# Fitting a minibinder to an acidic face of a HicB antitoxin

How do you grip a surface crowded with negative charge? This site, on a type II toxin-antitoxin HicB family antitoxin from a Trueperaceae bacterium, mixes aspartates and glutamates with hydrophobic side chains and a stretch of strand. A binder has to cover the greasy parts without stranding polar groups away from water.

The target sequence: MTRLKPYKGYTAEAKIDVDAGSLSGRVTGLRDVLHFEGSTVPELTNAFHEAVDDYLEWCAELGEKPERPYSGNVFVRMTPDEHKELALTAELQGTSINALVLAAIARYLDGGRDPNGDQETKVVPHRSHVEPAPTRSGRAAHR

The starting 90-residue minibinder: GKEELFELIDMIEREVPKVKERYREPMLQRLERLRRQVGEIEEGPGEAKGVARLATRLYNMVDNMPKYAAEPFDPEVREEILRRLYRLMQ

Predicted complex (target, then binder):
Amino acid sequence: MTRLKPYKGYTAEAKIDVDAGSLSGRVTGLRDVLHFEGSTVPELTNAFHEAVDDYLEWCAELGEKPERPYSGNVFVRMTPDEHKELALTAELQGTSINALVLAAIARYLDGGRDPNGDQETKVVPHRSHVEPAPTRSGRAAHR
Amino acid sequence: GKEELFELIDMIEREVPKVKERYREPMLQRLERLRRQVGEIEEGPGEAKGVARLATRLYNMVDNMPKYAAEPFDPEVREEILRRLYRLMQ
Repeated sequence: MTRLKPYKGYTAEAKIDVDAGSLSGRVTGLRDVLHFEGSTVPELTNAFHEAVDDYLEWCAELGEKPERPYSGNVFVRMTPDEHKELALTAELQGTSINALVLAAIARYLDGGRDPNGDQETKVVPHRSHVEPAPTRSGRAAHR
Repeated sequence: GKEELFELIDMIEREVPKVKERYREPMLQRLERLRRQVGEIEEGPGEAKGVARLATRLYNMVDNMPKYAAEPFDPEVREEILRRLYRLMQ
């Protein structure tokens, strides 16, 4: 699957649909399913934008707040000792626990390498959030 | 084509009373708008694409309808609607 350029904060994945002879895609990171298809990359991109615009209009018509795939909010559980260490470090540095966590996240996302070179410690990030959608007619099996 | 979309919209409309009361009128209004858009599809070389685009909008609506339900949808009816819409999306 290939990622499409984000649109209005939504991301999508695309694939070749060999059986239909076309391109298909879906918006990722939502519990809701937003599908779209196109015969070419430009058509697929337009279909993606239309699916997002239609979704947003639909939420507004229902009086519902649209779901955002990445809110920026994550609940993280740590040990009491880790919590104490972060709190003490934040106080000593004149910053917040949130700022320290953001700095650590930025460092990891930039490559996860130690500062002394290109050696990499094998640390598999723990994915704390992988929830399958509730069973849906005809589509839940695609995840 | 277009005739199948009209039929599918009618089938979806018959399921709307099963949603929570506050969502019924917005859903009916949306189906009426989509019905008009089906009627506006010009016959000819672009017809299949117009059908596929509206089928996609209906598919996404129906696939997400259970979260608005006040009572369960008939799973066989819902599955048939989704299957037929998916085929038209192709």

All structures and outcomes here are model predictions, and experiments could tell a different story. Each candidate is compared with the parent, the best design up to that point. Mutations are always in the binder, and target residues are labelled as such.

## Helix 3 and its surroundings

Q: Binder K49 forms a salt bridge with target E43. What does K49N do?

A: Predicted binding is about the same, so the parent stays. N49 finds no steady partner, which suggests the bridge contributes little.

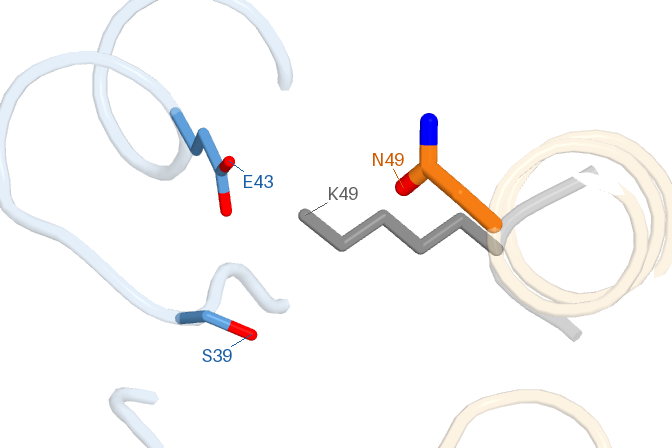
K49N near target S39 and E43, with the old side chain gray, the new one orange and target residues blue. The close-ups each come from a single predicted structure, whose polar contacts are dashed; the text counts only contacts that most of the models share.

Q: Binder N60 rests against target L34 and hydrogen-bonds to the backbone of target H35. How does N60S fare?

A: It is predicted to bind far more weakly. S60 only grazes target V33, L34 and H35, and binder Q90 loses its hydrogen bond to target E37, although binder T56 now meets target H35. Serine is probably too short to reach the strand's backbone as asparagine does.

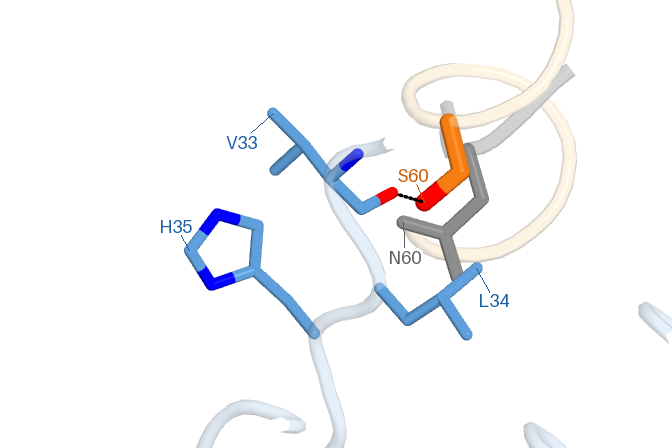
N60S beside target V33, L34 and H35.

Q: What about R78F, on helix 4, where the arginine has no lasting target contact?

A: The complex is predicted to be about as stable as before. The phenylalanine also stays out of the interface.

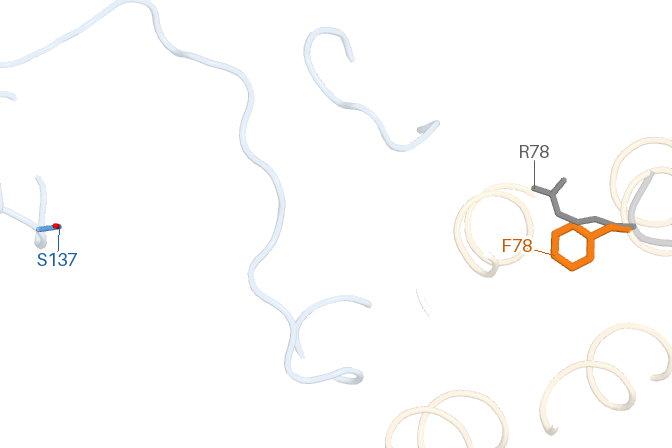
R78F with target S137.

Q: Binder M61 lies against target W58. What happens with M61W?

A: Predicted binding hardly moves. W61 keeps that contact, binder P26 and Y68 also engage target W58, and binder N60 leans on target H35. The extra contacts bring no clear benefit, and M61 stays.

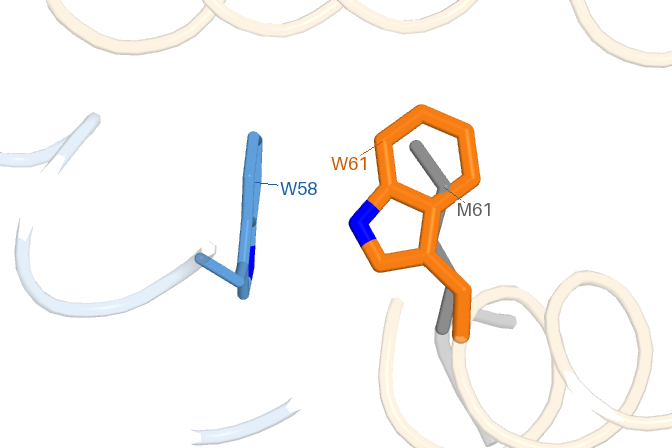
M61W beside target W58.

## The target's acidic helix and the binder's periphery

Q: Binder M27 touches target W58, R57 pairs with target D54, and V77 has no steady partner. How do M27Y, R57K and V77L do together?

A: This candidate is predicted to bind more tightly and becomes the parent. Y27 spans target W58 and L62, and binder P26 settles against target W58. K57 bridges to target E50 while still touching target D54, and L77 makes no lasting contact. Better coverage of the hydrophobic patch is a plausible reason, but the three mutations share the credit.

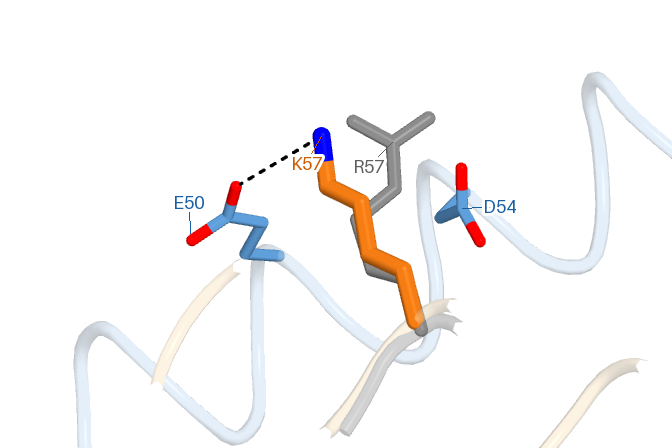
R57K with target E50 and D54.

Q: Binder F73 sits in a loop without steady target contact. What comes of F73L?

A: No real change in binding is predicted. The leucine is equally uninvolved.

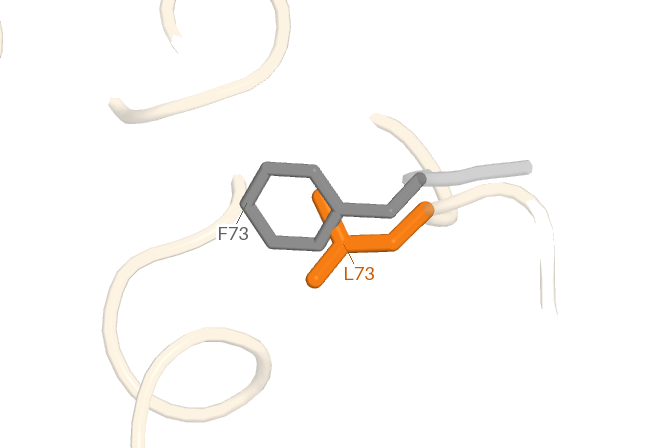
F73L, with no target residue near enough to draw.

Q: Binder R30 pairs with target D54 and lies on target W58, R33 pairs with target E61, and N60 holds the strand. What follows from R30E, R33I and N60D?

A: The trio is predicted to destabilize the complex severely, and no reliable binding pose emerges. Removing two positive charges and adding two negative ones probably repels this acidic surface, though the individual effects cannot be separated.

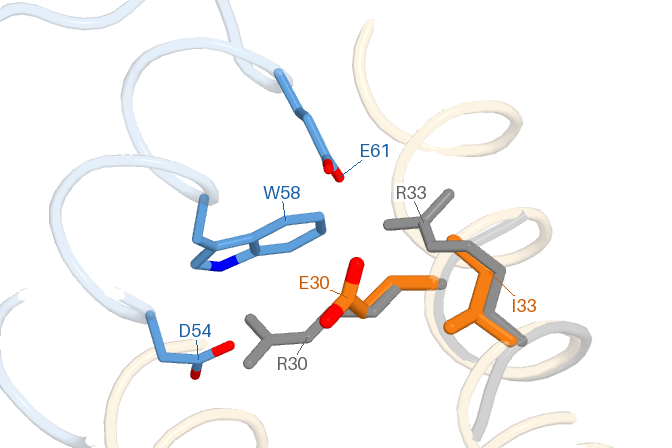
R30E and R33I, laid onto the parent's pose, with target D54, W58 and E61.

Q: Binder Y27 covers target W58 and L62, R33 bridges to target E61, and T56 skims target H35 and F36. What do Y27L, R33K and T56V do?

A: Weaker binding is predicted. L27 reaches target W58 but not L62, K33 pairs with target E57 instead, and V56 remains marginal. New polar contacts elsewhere, including binder R30 with target E61, do not compensate. Reduced coverage at position 27 may be part of the cost.

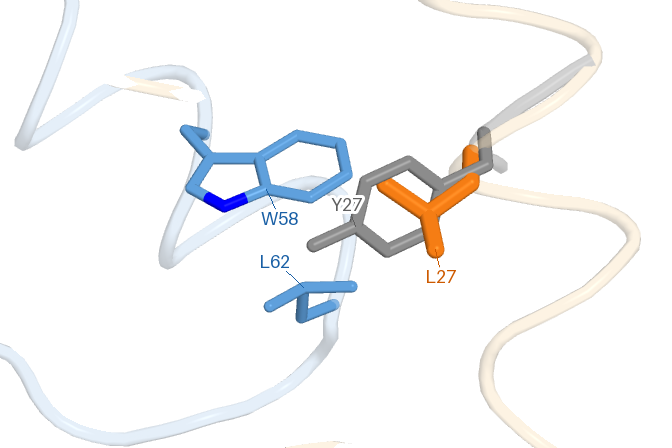
Y27L beside target W58 and L62.

Q: The binder's own E43 is a loop residue with no steady target contact. Does E43D matter?

A: Predicted binding is essentially unchanged. The shorter side chain keeps its charge and still has no partner.

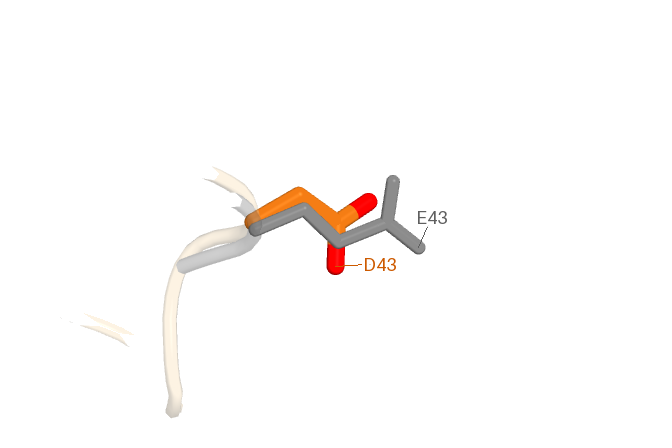
Binder E43D, with no target residue near enough to draw.

## Around target W58, L62 and the strand

Q: Binder Y23 lies on target L62 and E64, hydrogen-bonding to the latter, and Y59 touches target H35. Binder N64 contacts target D32 and V33, with a hydrogen bond to the V33 backbone. How do Y23N, Y59F and N64R fare?

A: They are predicted to leave binding about level, and none is kept. N23 retains only target L62, while F59 still meets target H35. R64 gives up the backbone bond but forms a salt bridge with target D32 and touches target Y55, and binder Y68 meets target E64. Gains and losses may be cancelling.

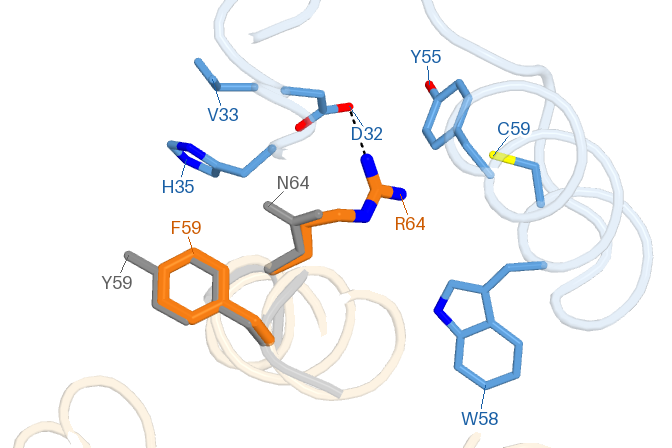
N64R and Y59F among target D32, V33, H35, Y55 and W58.

Q: What does Y23D do alone, replacing the tyrosine that contacts target L62 and E64?

A: The candidate is predicted to bind more weakly. D23 touches target L62 but loses E64. The asparagine in the previous candidate loses that contact too, so the added negative charge near a glutamate may be what hurts, although the other mutations there cloud the comparison.

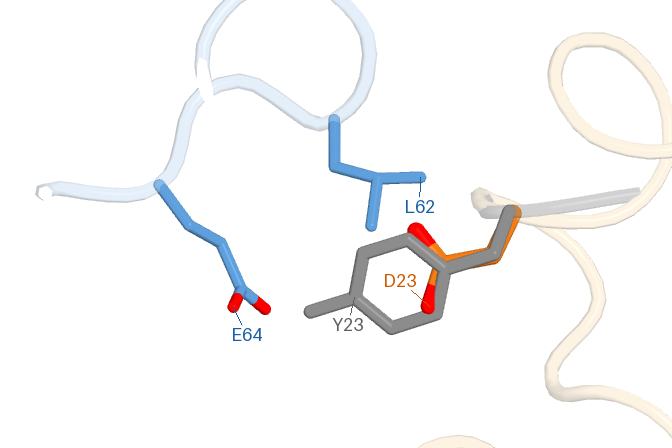
Y23D near target L62 and E64.

Q: Binder Y27 spans target W58 and L62. What is the effect of Y27I?

A: It is predicted to destabilize the complex. Like leucine, isoleucine reaches only target W58, and here binder P26 loses its contact with that tryptophan. Being hydrophobic seems insufficient without the ring's reach.

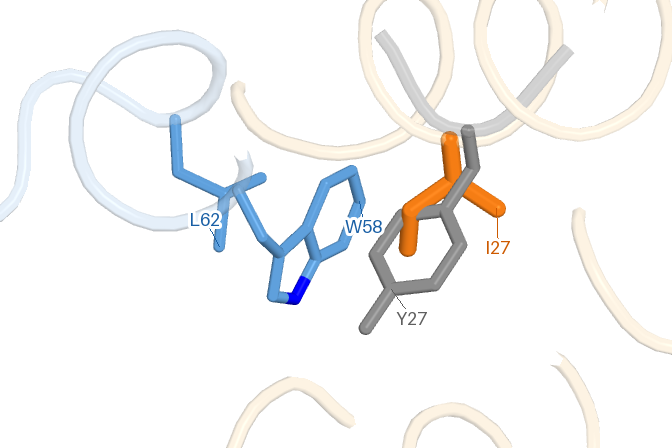
Y27I beside target W58 and L62.

Q: Binder R30 engages target D54 and W58, N60 binds the strand at target L34 and H35, and Y86 brushes target E37. What happens with R30Q, N60K and Y86E?

A: Much weaker binding is predicted, and the binder has no dependable placement. The likely causes are a lost salt bridge and a lysine ill-suited to the asparagine's backbone bond. Neither is isolated here, though changing N60 to serine is costly by itself.

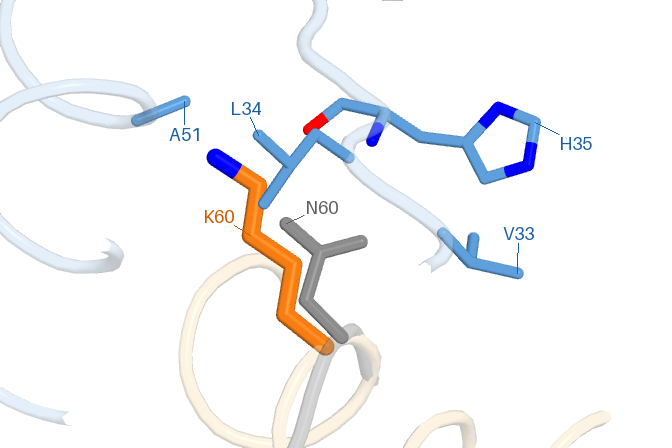
N60K, laid onto the parent's pose, with target V33, L34, H35 and A51.

Q: Binder Y23 contacts target L62 and E64, P26 lies by target W58 and L62, and T56 grazes target H35 and F36. How do Y23Q, P26R and T56S perform?

A: Together they are predicted to bind more weakly. Yet Q23 still hydrogen-bonds to target E64, and Q23, R26 and S56 add backbone bonds to target L62, E61 and H35, respectively. These contacts do not explain the decline, a reminder that more hydrogen bonds need not mean a better design.

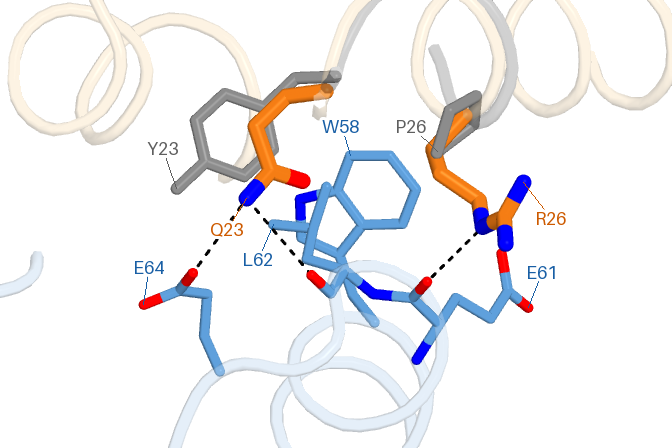
P26R and Y23Q with target W58, E61, L62 and E64.

## The C-terminal part of helix 3

Q: Binder D63 sits against target V33. What does D63M do?

A: It is predicted to bind far more tightly, and this candidate becomes the parent. M63 touches the same valine, so the difference probably lies in chemistry. A flexible nonpolar chain suits valine better than a carboxylate, which is costly to shield from water. The mutation also removes a negative charge near target D32.

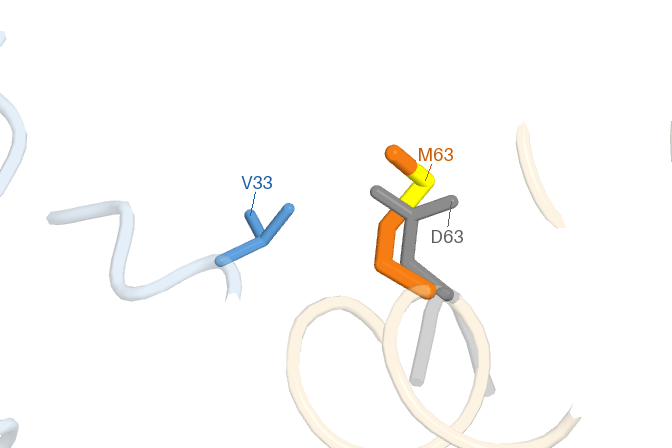
D63M against target V33.

Q: Next door, binder N64 touches target D32 and V33 and hydrogen-bonds to the V33 backbone. What about N64D?

A: A large loss of stability is predicted for the complex. D64 drops those contacts and only brushes target W58, while binder M61 loses its hold on that tryptophan. Aspartate has asparagine's shape but lacks its hydrogen-bond donor and probably repels target D32. The earlier arginine also loses the backbone bond, but it complements that charge, which may be why it is tolerated.

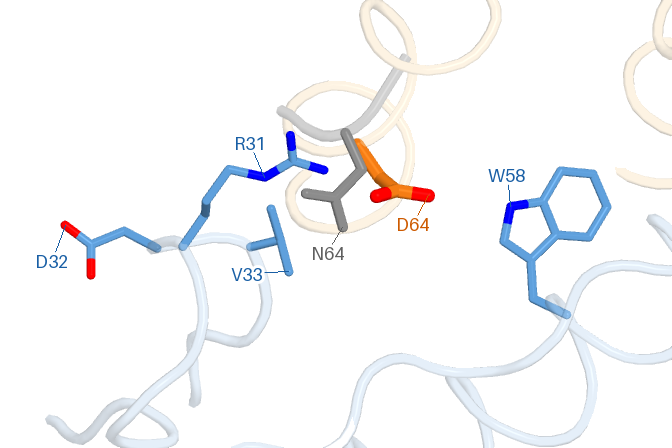
N64D near target R31, D32, V33 and W58.

Q: Binder Y68 rests on target L62 and E64. How does Y68S fare?

A: Binding is predicted to weaken. S68 makes no steady contact, and binder K67 loses a salt bridge to target E67, although binder Q90 gains a hydrogen bond to target E37. Serine likely leaves this side of the hydrophobic patch uncovered.

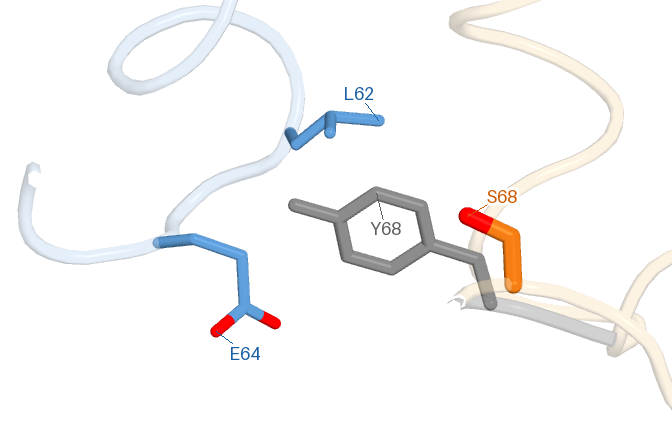
Y68S near target L62 and E64.

Q: Binder N60 and N64 hydrogen-bond to the target strand's backbone, and Y68 covers target L62 and E64. What do N60S, N64I and Y68F do together?

A: They are predicted to destabilize the complex greatly. F68 preserves the tyrosine's contacts and I64 meets target V33 and Y55, but S60 scarcely reaches the strand and both backbone bonds disappear. N60S is very costly alone in an earlier parent, so it could account for much of this.

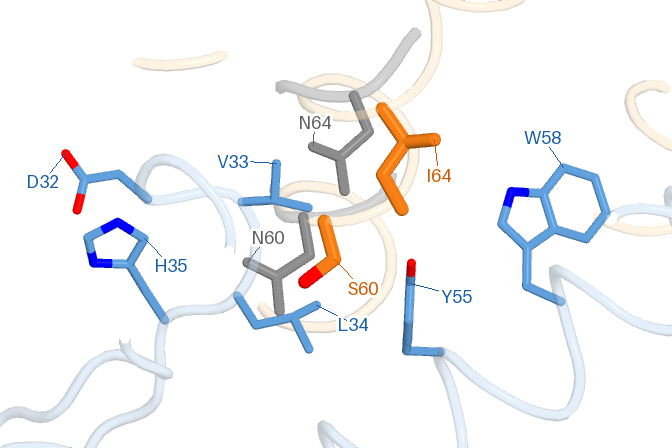
N64I and N60S with target D32, V33, L34, H35, Y55 and W58.

## What this target wants

The best design carries M27Y, R57K, V77L and D63M. It is predicted to bind far more tightly than the start, with a confidently modelled interface.

Its sequence: GKEELFELIDMIEREVPKVKERYREPYLQRLERLRRQVGEIEEGPGEAKGVARLATKLYNMVMNMPKYAAEPFDPELREEILRRLYRLMQ

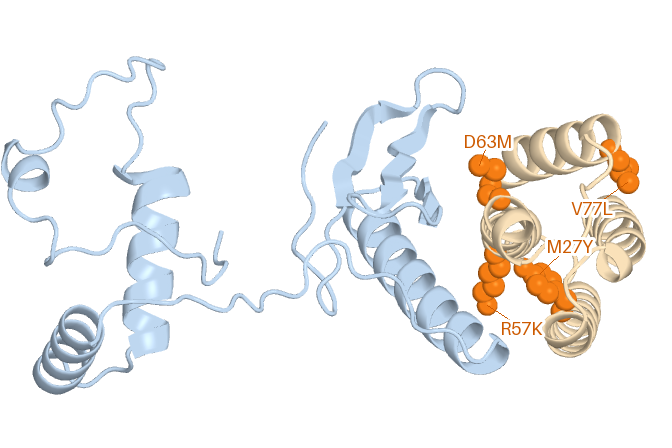
The final complex, with the target pale blue, the binder pale orange and side chains that differ from the start as orange spheres.

Along the target strand, the predictions favor asparagine at binder position 60, bonding to the backbone of target H35, and nonpolar methionine at 63, against target V33. Position 64 does well with asparagine, while arginine is tolerated in one combination.

Over target W58 and L62, they favor broad coverage: tyrosines at binder positions 23, 27 and 68, supported by P26 and M61. Smaller side chains at 27 or 68 are predicted to cost binding, while a larger one at 61 adds nothing clear.

Facing the target's acidic helix, the predictions favor keeping binder R30, R33, R53 and K57 positive, though none is tested alone, and the salt bridge from binder K49 appears dispensable. The mutations away from the interface at 43, 73 and 78 make little difference. Above all, the predictions argue against shortening binder N60 and against placing acidic side chains at binder positions 23, 63 or 64.